Side-chain replacements in a minibinder against RsfS

The target is the ribosomal silencing factor RsfS from Gammaproteobacteria.

Target sequence: MQTKALLKIIQDVLDERKGLNIVTLDVIKKSSFTDYMVVVTGTSDRHLHALCDYASEKSKENGIKPLGMEGGLGSGWVLLDLGDIIVHAMTAQARDFYQLEKLWSVGDVKEMQQNVG

Starting binder sequence: NPDANLTPEERKALRKFYMKILMKLVKLDQAGKSKAEALAVLRKRAKKFKKKYPKVGKAEEQLEAFIALLQ

All structures and binding changes described here are computational predictions, not experimental observations.

1. The first design combines P2Y, M19Y and D29V. Binder P2, in a loop, grazes target K29. On helix 1, M19 lies against target E70, L79 and D81, and D29 hydrogen-bonds to target Y98. The set is expected to reduce affinity greatly. Y19 keeps its neighbours, but binder L22 and M23 lose target L79, suggesting that the ring fits less well than flexible methionine. Y2 has no stable partner, and V29 trades the hydrogen bond for contact with target F97.

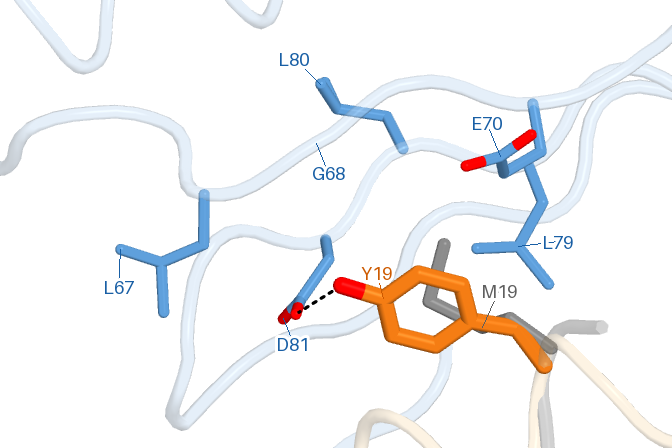
M19Y, with the old side chain gray, the new one orange, and target residues including E70, L79 and D81 blue. Each close-up shows one of several predicted models, with close polar atoms joined by dashes; the discussion ignores those that don't recur across predictions.

2. Next come R11M and F66L. On helix 1, R11 touches target F33 and forms salt bridges with D35 and D84; on helix 3, F66 meets target Y98 and L103. Reduced affinity is expected. Neutral M11 cannot form the bridges, and the smaller L66 reaches only target L103. Either loss could be responsible.

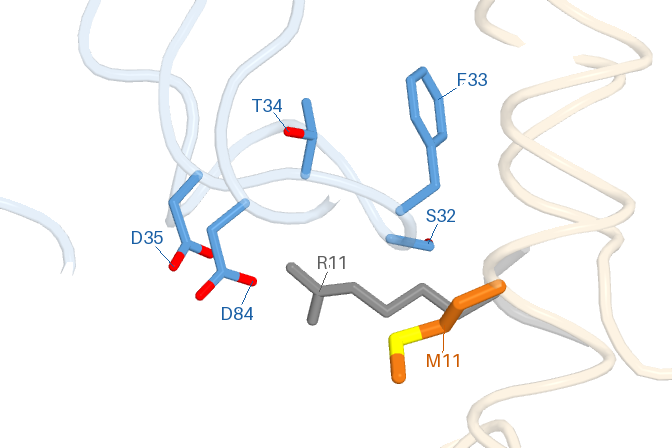
R11M beside target F33, D35 and D84.

3. K58R and E61N alter a loop residue and a helix 3 residue, neither in lasting contact with the target. Affinity is expected to stay about the same. The new side chains also find no partner, which probably explains the indifference. The starting binder remains the parent sequence.

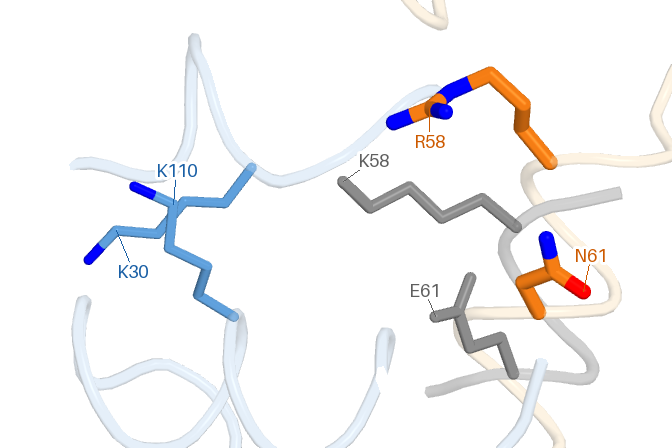
E61N and K58R with target K30 and K110.

4. D3G changes a loop residue that brushes target S32, and F66R replaces the ring lying against target Y98 and L103. The pair is expected to enhance affinity, and both enter the parent sequence. R66 hydrogen-bonds to the backbone of target L103 and V106 and lies along W104 and V109, while binder L63 gains target F33 and W104. These additions may outweigh the contacts lost elsewhere, though glycine could also contribute.

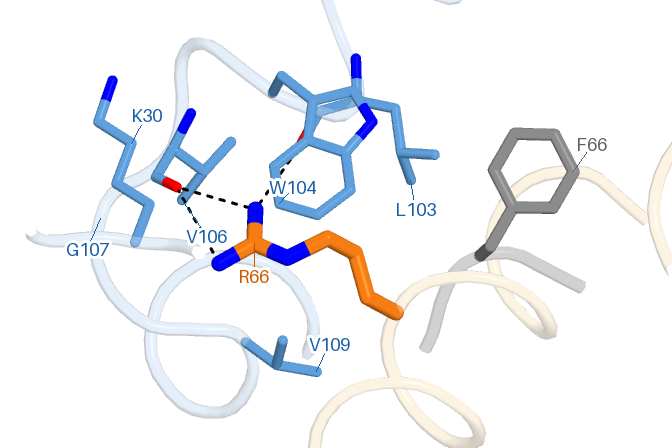
F66R near target L103, W104 and V106, with the old binder overlaid on the new pose.

5. K58T replaces a lysine with no regular partner, and R66F exchanges the arginine bonded to the target backbone for the original ring. This design is expected to reduce affinity. F66 touches target L100 and L103, and T58 only skims target S32. Losing the backbone bonds and binder L63's contacts may matter, but so may losing the lysine.

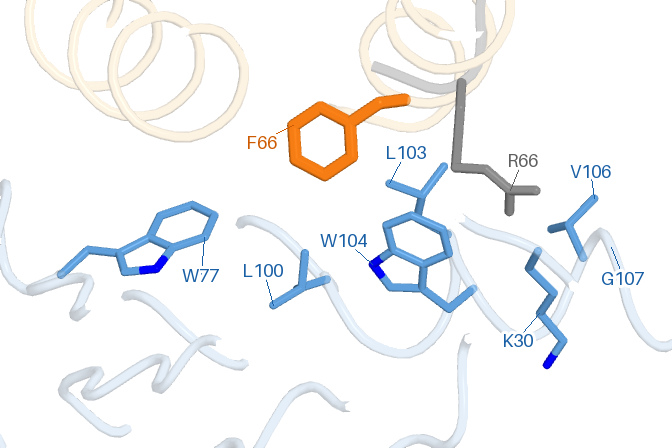
R66F among target L100, L103, W104 and V106.

6. M19W and K20N alter neighbours on helix 1, where M19 covers target E70, L79 and D81 and K20 now forms a salt bridge with E70. A large reduction in affinity is expected. The binder shifts, neither new residue holds a contact, and binder M23 loses target E70, G71 and L79. Tryptophan is plausibly too bulky to let the helix settle on these target strands.

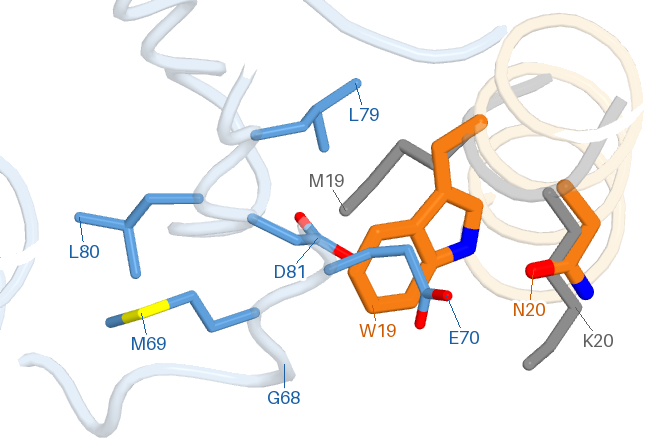
M19W and K20N with target E70, L79 and D81.

7. This design carries R11K, K20E and V26I. Binder R11 pairs with target D35 and D84, K20 pairs with target E70, and V26 rests against target S75, W77 and Y98. Expected affinity is essentially unchanged. I26 retains the aromatic partners, but K11 loses the salt bridges and E20 puts a like charge near target E70. The contacts do not explain this tolerance, and the parent sequence stays.

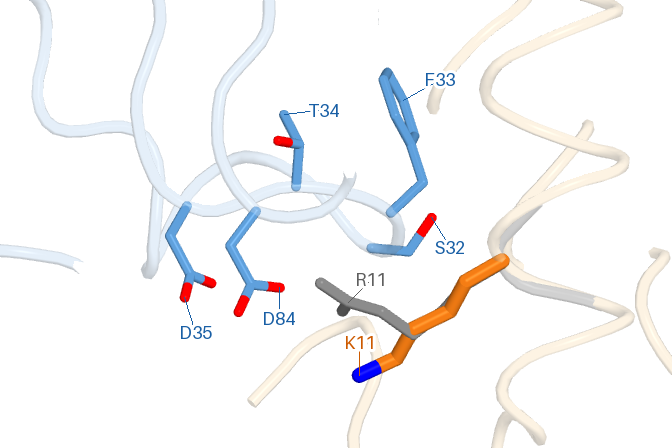
R11K alongside target F33, D35 and D84.

8. L14Y, R15D and M19Y all fall on helix 1. L14 touches target F33, R15 bonds to that residue's backbone and pairs with target D81, and M19 also adjoins D81. Together they are expected to reduce affinity sharply. No reliable binding arrangement emerges, so new contacts cannot be assigned. Repulsion between binder D15 and target D81 is a plausible cause, as is crowding by the tyrosines.

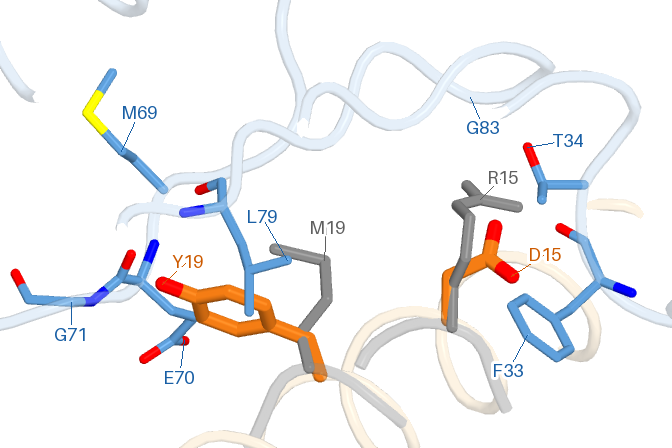
R15D and M19Y overlaid on the earlier design's pose, with target F33, E70 and L79.

9. L14E, R66F and L69N come together. L14 contacts target F33, R66 bonds to the backbone of target L103 and V106, and L69, on helix 3, touches target M112. Enhanced affinity is expected, and all three join the parent sequence. E14 keeps target F33 and adds a hydrogen bond to S32, F66 nestles against target Y98, L100 and L103, and N69 has no lasting partner. Glutamate may suit a site with both nonpolar and polar neighbours. R66F also appears in design 5, with the opposite outcome, so the accompanying replacements seem to matter.

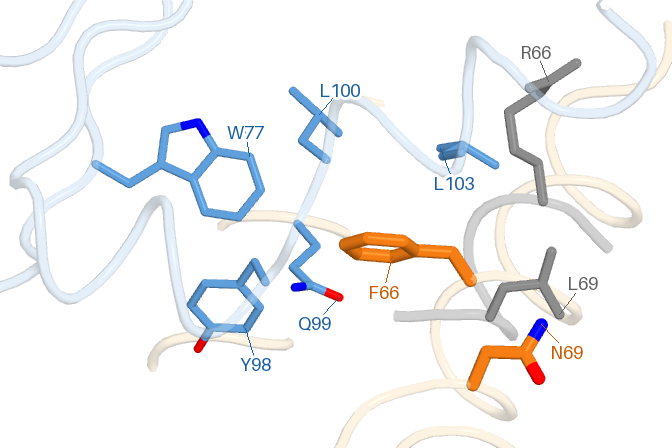
R66F and L69N with target Y98, L100 and L103, the old binder superimposed on the new pose.

10. R11E reverses the charge facing target D35 and D84. On helix 3, A59S alters a contact with target F33, and Q62R alters a residue touching target W104 and bonded to the K30 backbone. The combination is expected to reduce affinity. R62 bonds to the backbone of target L103, V106 and G107, but S59 hardly reaches F33 and E11 loses the salt bridges. Placing an acid near two aspartates probably outweighs the new bonds.

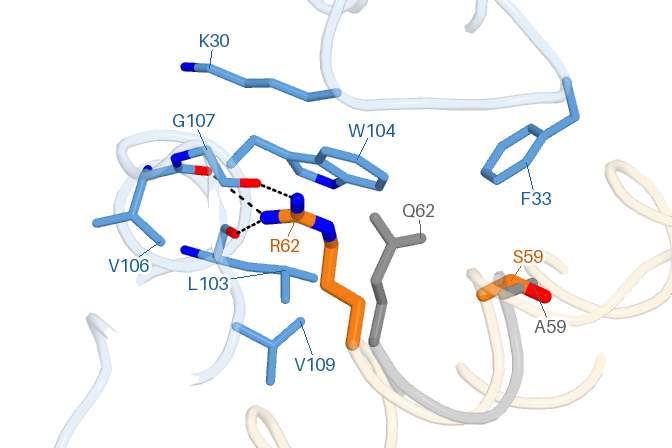
Q62R and A59S with target F33, L103, W104 and V106.

11. E14D and R15K preserve charge at two residues beside target F33. E14 also bonds to target S32, and R15 to target D81 and the backbone of F33 and G83. The pair is expected to reduce affinity greatly. D14 keeps its contacts and K15 keeps the salt bridge, but the F33 backbone bond disappears and binder R11 loses its bridges. Arginine's branched hydrogen-bonding group may organize this region, although the shorter D14 could share the blame.

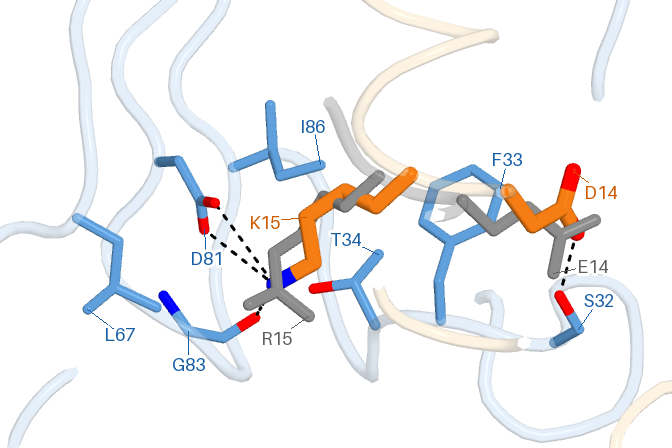
R15K and E14D near target S32, F33, D81 and G83.

12. Here the replacements are M23I, D29H and Q62F. M23, on helix 1, spans target E70, G71, W77 and L79; D29 bonds to target Y98; and Q62 meets target K30 and W104. Little change in affinity is expected, and none is kept. I23 holds the same partners, H29 moves to target F97, and F62 lies against target L103 and W104. New nonpolar contact may offset the lost polar bonds.

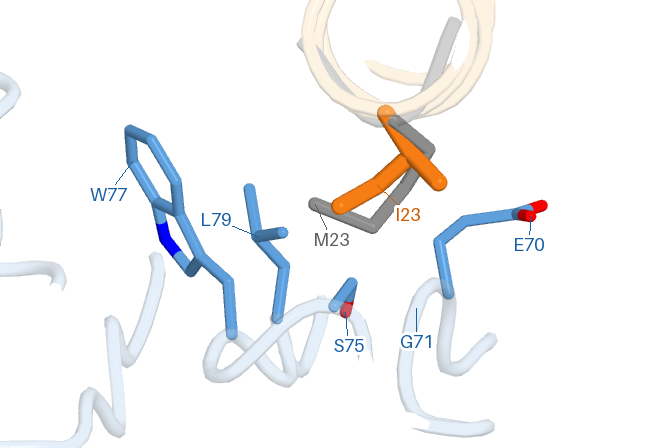
M23I with target E70, G71, W77 and L79.

13. L6S, V26L and D29F change a loop contact with target S32, a helix contact with target S75, W77 and Y98, and the hydrogen bond to Y98. They are expected to reduce affinity. S6 scarcely reaches the target, L26 loses target S75, and F29 finds no consistent partner. Several small losses probably add up.

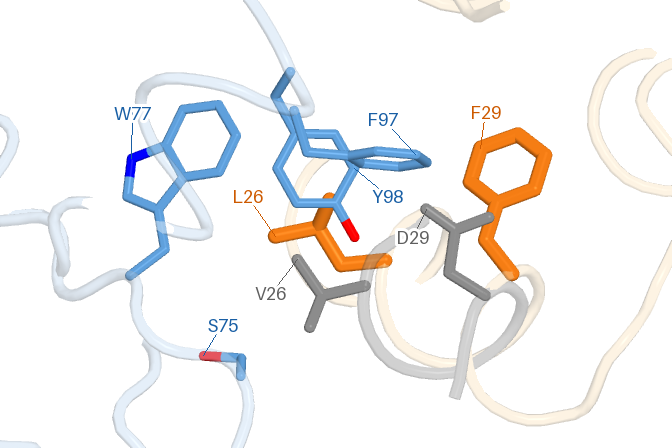
V26L and D29F beside target S75, W77, F97 and Y98.

14. R15T replaces the arginine paired with target D81. With it, Y18I replaces a helix 1 tyrosine that sits among target F33, M37, I86 and H88 and hydrogen-bonds to W104. Expected affinity is greatly reduced, and the binder cannot be placed with confidence. Short, branched side chains presumably cannot span the distances that arginine and tyrosine cover.

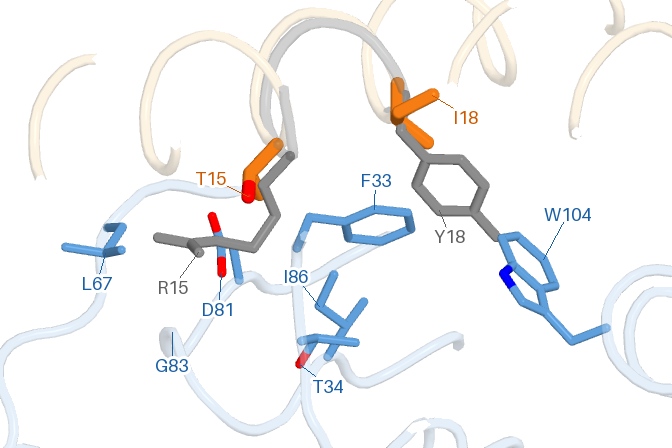
R15T and Y18I with target F33, D81, I86 and W104.

15. The next design combines E14Y, L22Y and G57E. E14 meets target S32 and F33, L22 on helix 1 leans on target W77 and L79, and loop residue G57 grazes target S32. It is expected to reduce affinity substantially. Y14 loses the hydrogen bond and E57 makes no stable contact. Y22 extends to target H88 and L100, while binder Y18 loses target M37, I86 and H88, suggesting that one ring displaces the other.

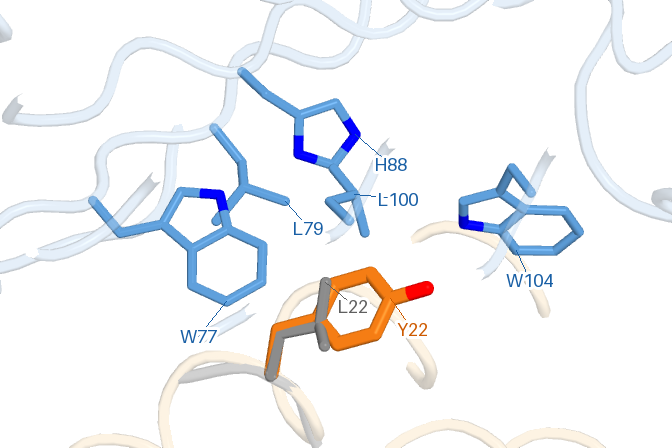
L22Y among target W77, L79, H88 and L100.

16. Y18F removes the hydroxyl from the tyrosine bonded to target W104, M23P changes a contact with target W77 and its neighbours, and Q62F removes the amide bonded to target K30. A steep reduction in affinity is expected. F18 retains only target F33, and P23 loses target W77. F62 behaves as in design 12, so the likelier causes are the missing hydroxyl, which may position the ring, and proline's disturbance of the helix.

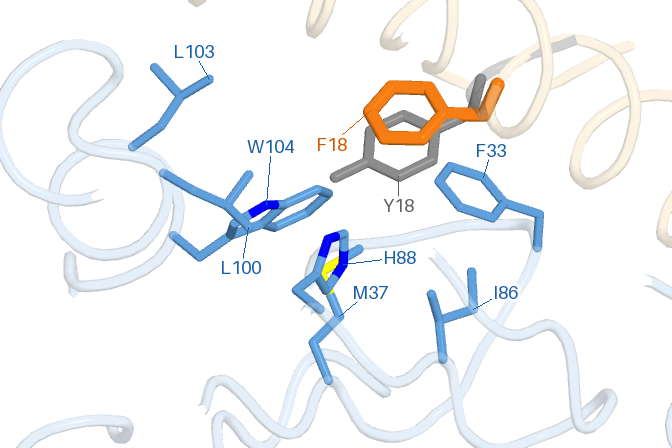
Y18F with target F33, M37, I86, H88 and W104.

17. M23P, V26P and D29H alter the later turns of helix 1, where M23 and V26 share target W77 and D29 bonds to target Y98. These replacements are expected to reduce affinity. P23 loses target E70 and W77, P26 keeps valine's partners, and H29 turns to target F97. Proline cannot donate a backbone hydrogen bond, so helix strain is a likely contributor.

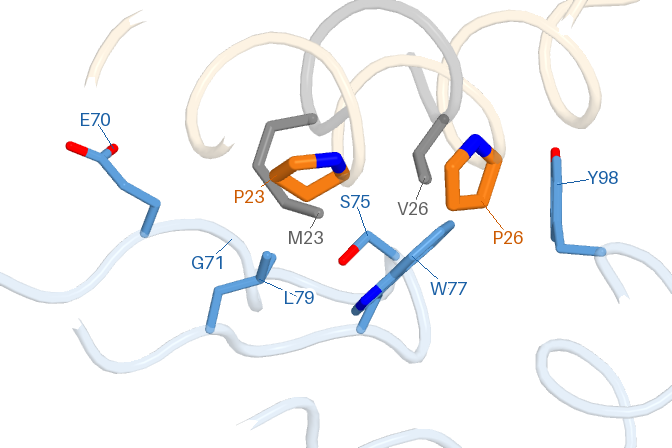
M23P and V26P near target G71, S75, W77 and L79.

18. R11Y and K20H replace the residues bridging to target D35, D84 and E70, while L22W enlarges the contact with target W77 and L79. This is expected to reduce affinity greatly. Y11 and H20 make hydrogen bonds in place of salt bridges. W22 reaches target F33, M37, H88 and L100, but binder Y18 loses target M37 and I86. As in design 15, a large residue at position 22 seems to intrude on the tyrosine's site.

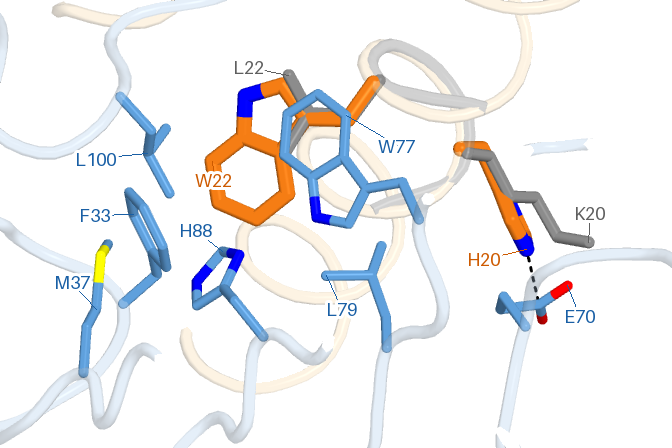
L22W and K20H with target M37, E70, W77 and H88.

19. N1I, K58L and L70F all lie in loops. N1 brushes target I28 and K29, the K58 backbone bonds to target S32, and L70 touches target Y98. The expected result is a large reduction in affinity. I1 and F70 keep the same partners, but L58 loses the bond, binder L25 loses target Y98, and binder V26 loses target S75. The new ring may crowd the Y98 region, though the contacts do not clearly explain so large an effect.

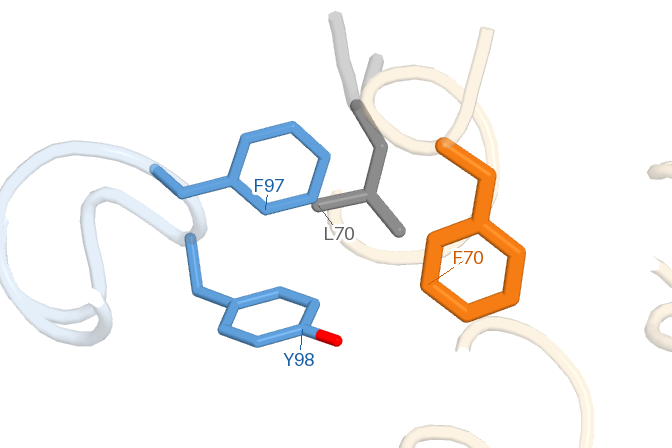
L70F beside target F97 and Y98.

Design 9 is the best overall and is expected to enhance affinity greatly over the start. It carries D3G, L14E and L69N, with position 66 back at phenylalanine.

Final binder sequence: NPGANLTPEERKAERKFYMKILMKLVKLDQAGKSKAEALAVLRKRAKKFKKKYPKVGKAEEQLEAFIANLQ

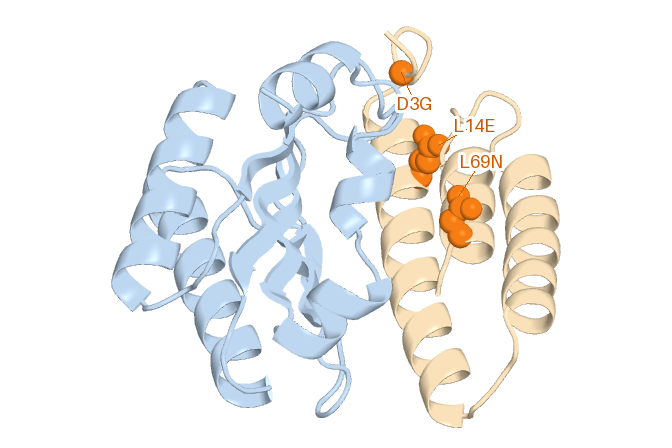
The final complex, with the target pale blue, the binder pale orange, and side chains that differ from the start as orange spheres.

The predictions favor an interface carried by binder helix 1, although every design changes several residues, so single-position preferences are inferences. At its centre they favor arginine at 15, for target D81 and the nearby backbone, and tyrosine at 18, for the site lined by target F33, M37, I86, H88 and W104. Medium-sized nonpolar residues suit binder positions 19, 22, 23 and 26, which cover the surface around target W77 and L79. A positive residue at 11 suits target D35 and D84, and glutamate at 14 suits target S32 and F33. Beyond this helix, a basic residue at 58 appears preferable, and position 66 accepts phenylalanine or arginine depending on the accompanying replacements.

The predictions argue against aromatic rings at binder positions 14, 19 and 22, acids at 11 and 15, shorter side chains at 15 and 18, and proline at 23 or 26. They favor added contacts only where the central arginine and tyrosine keep their own.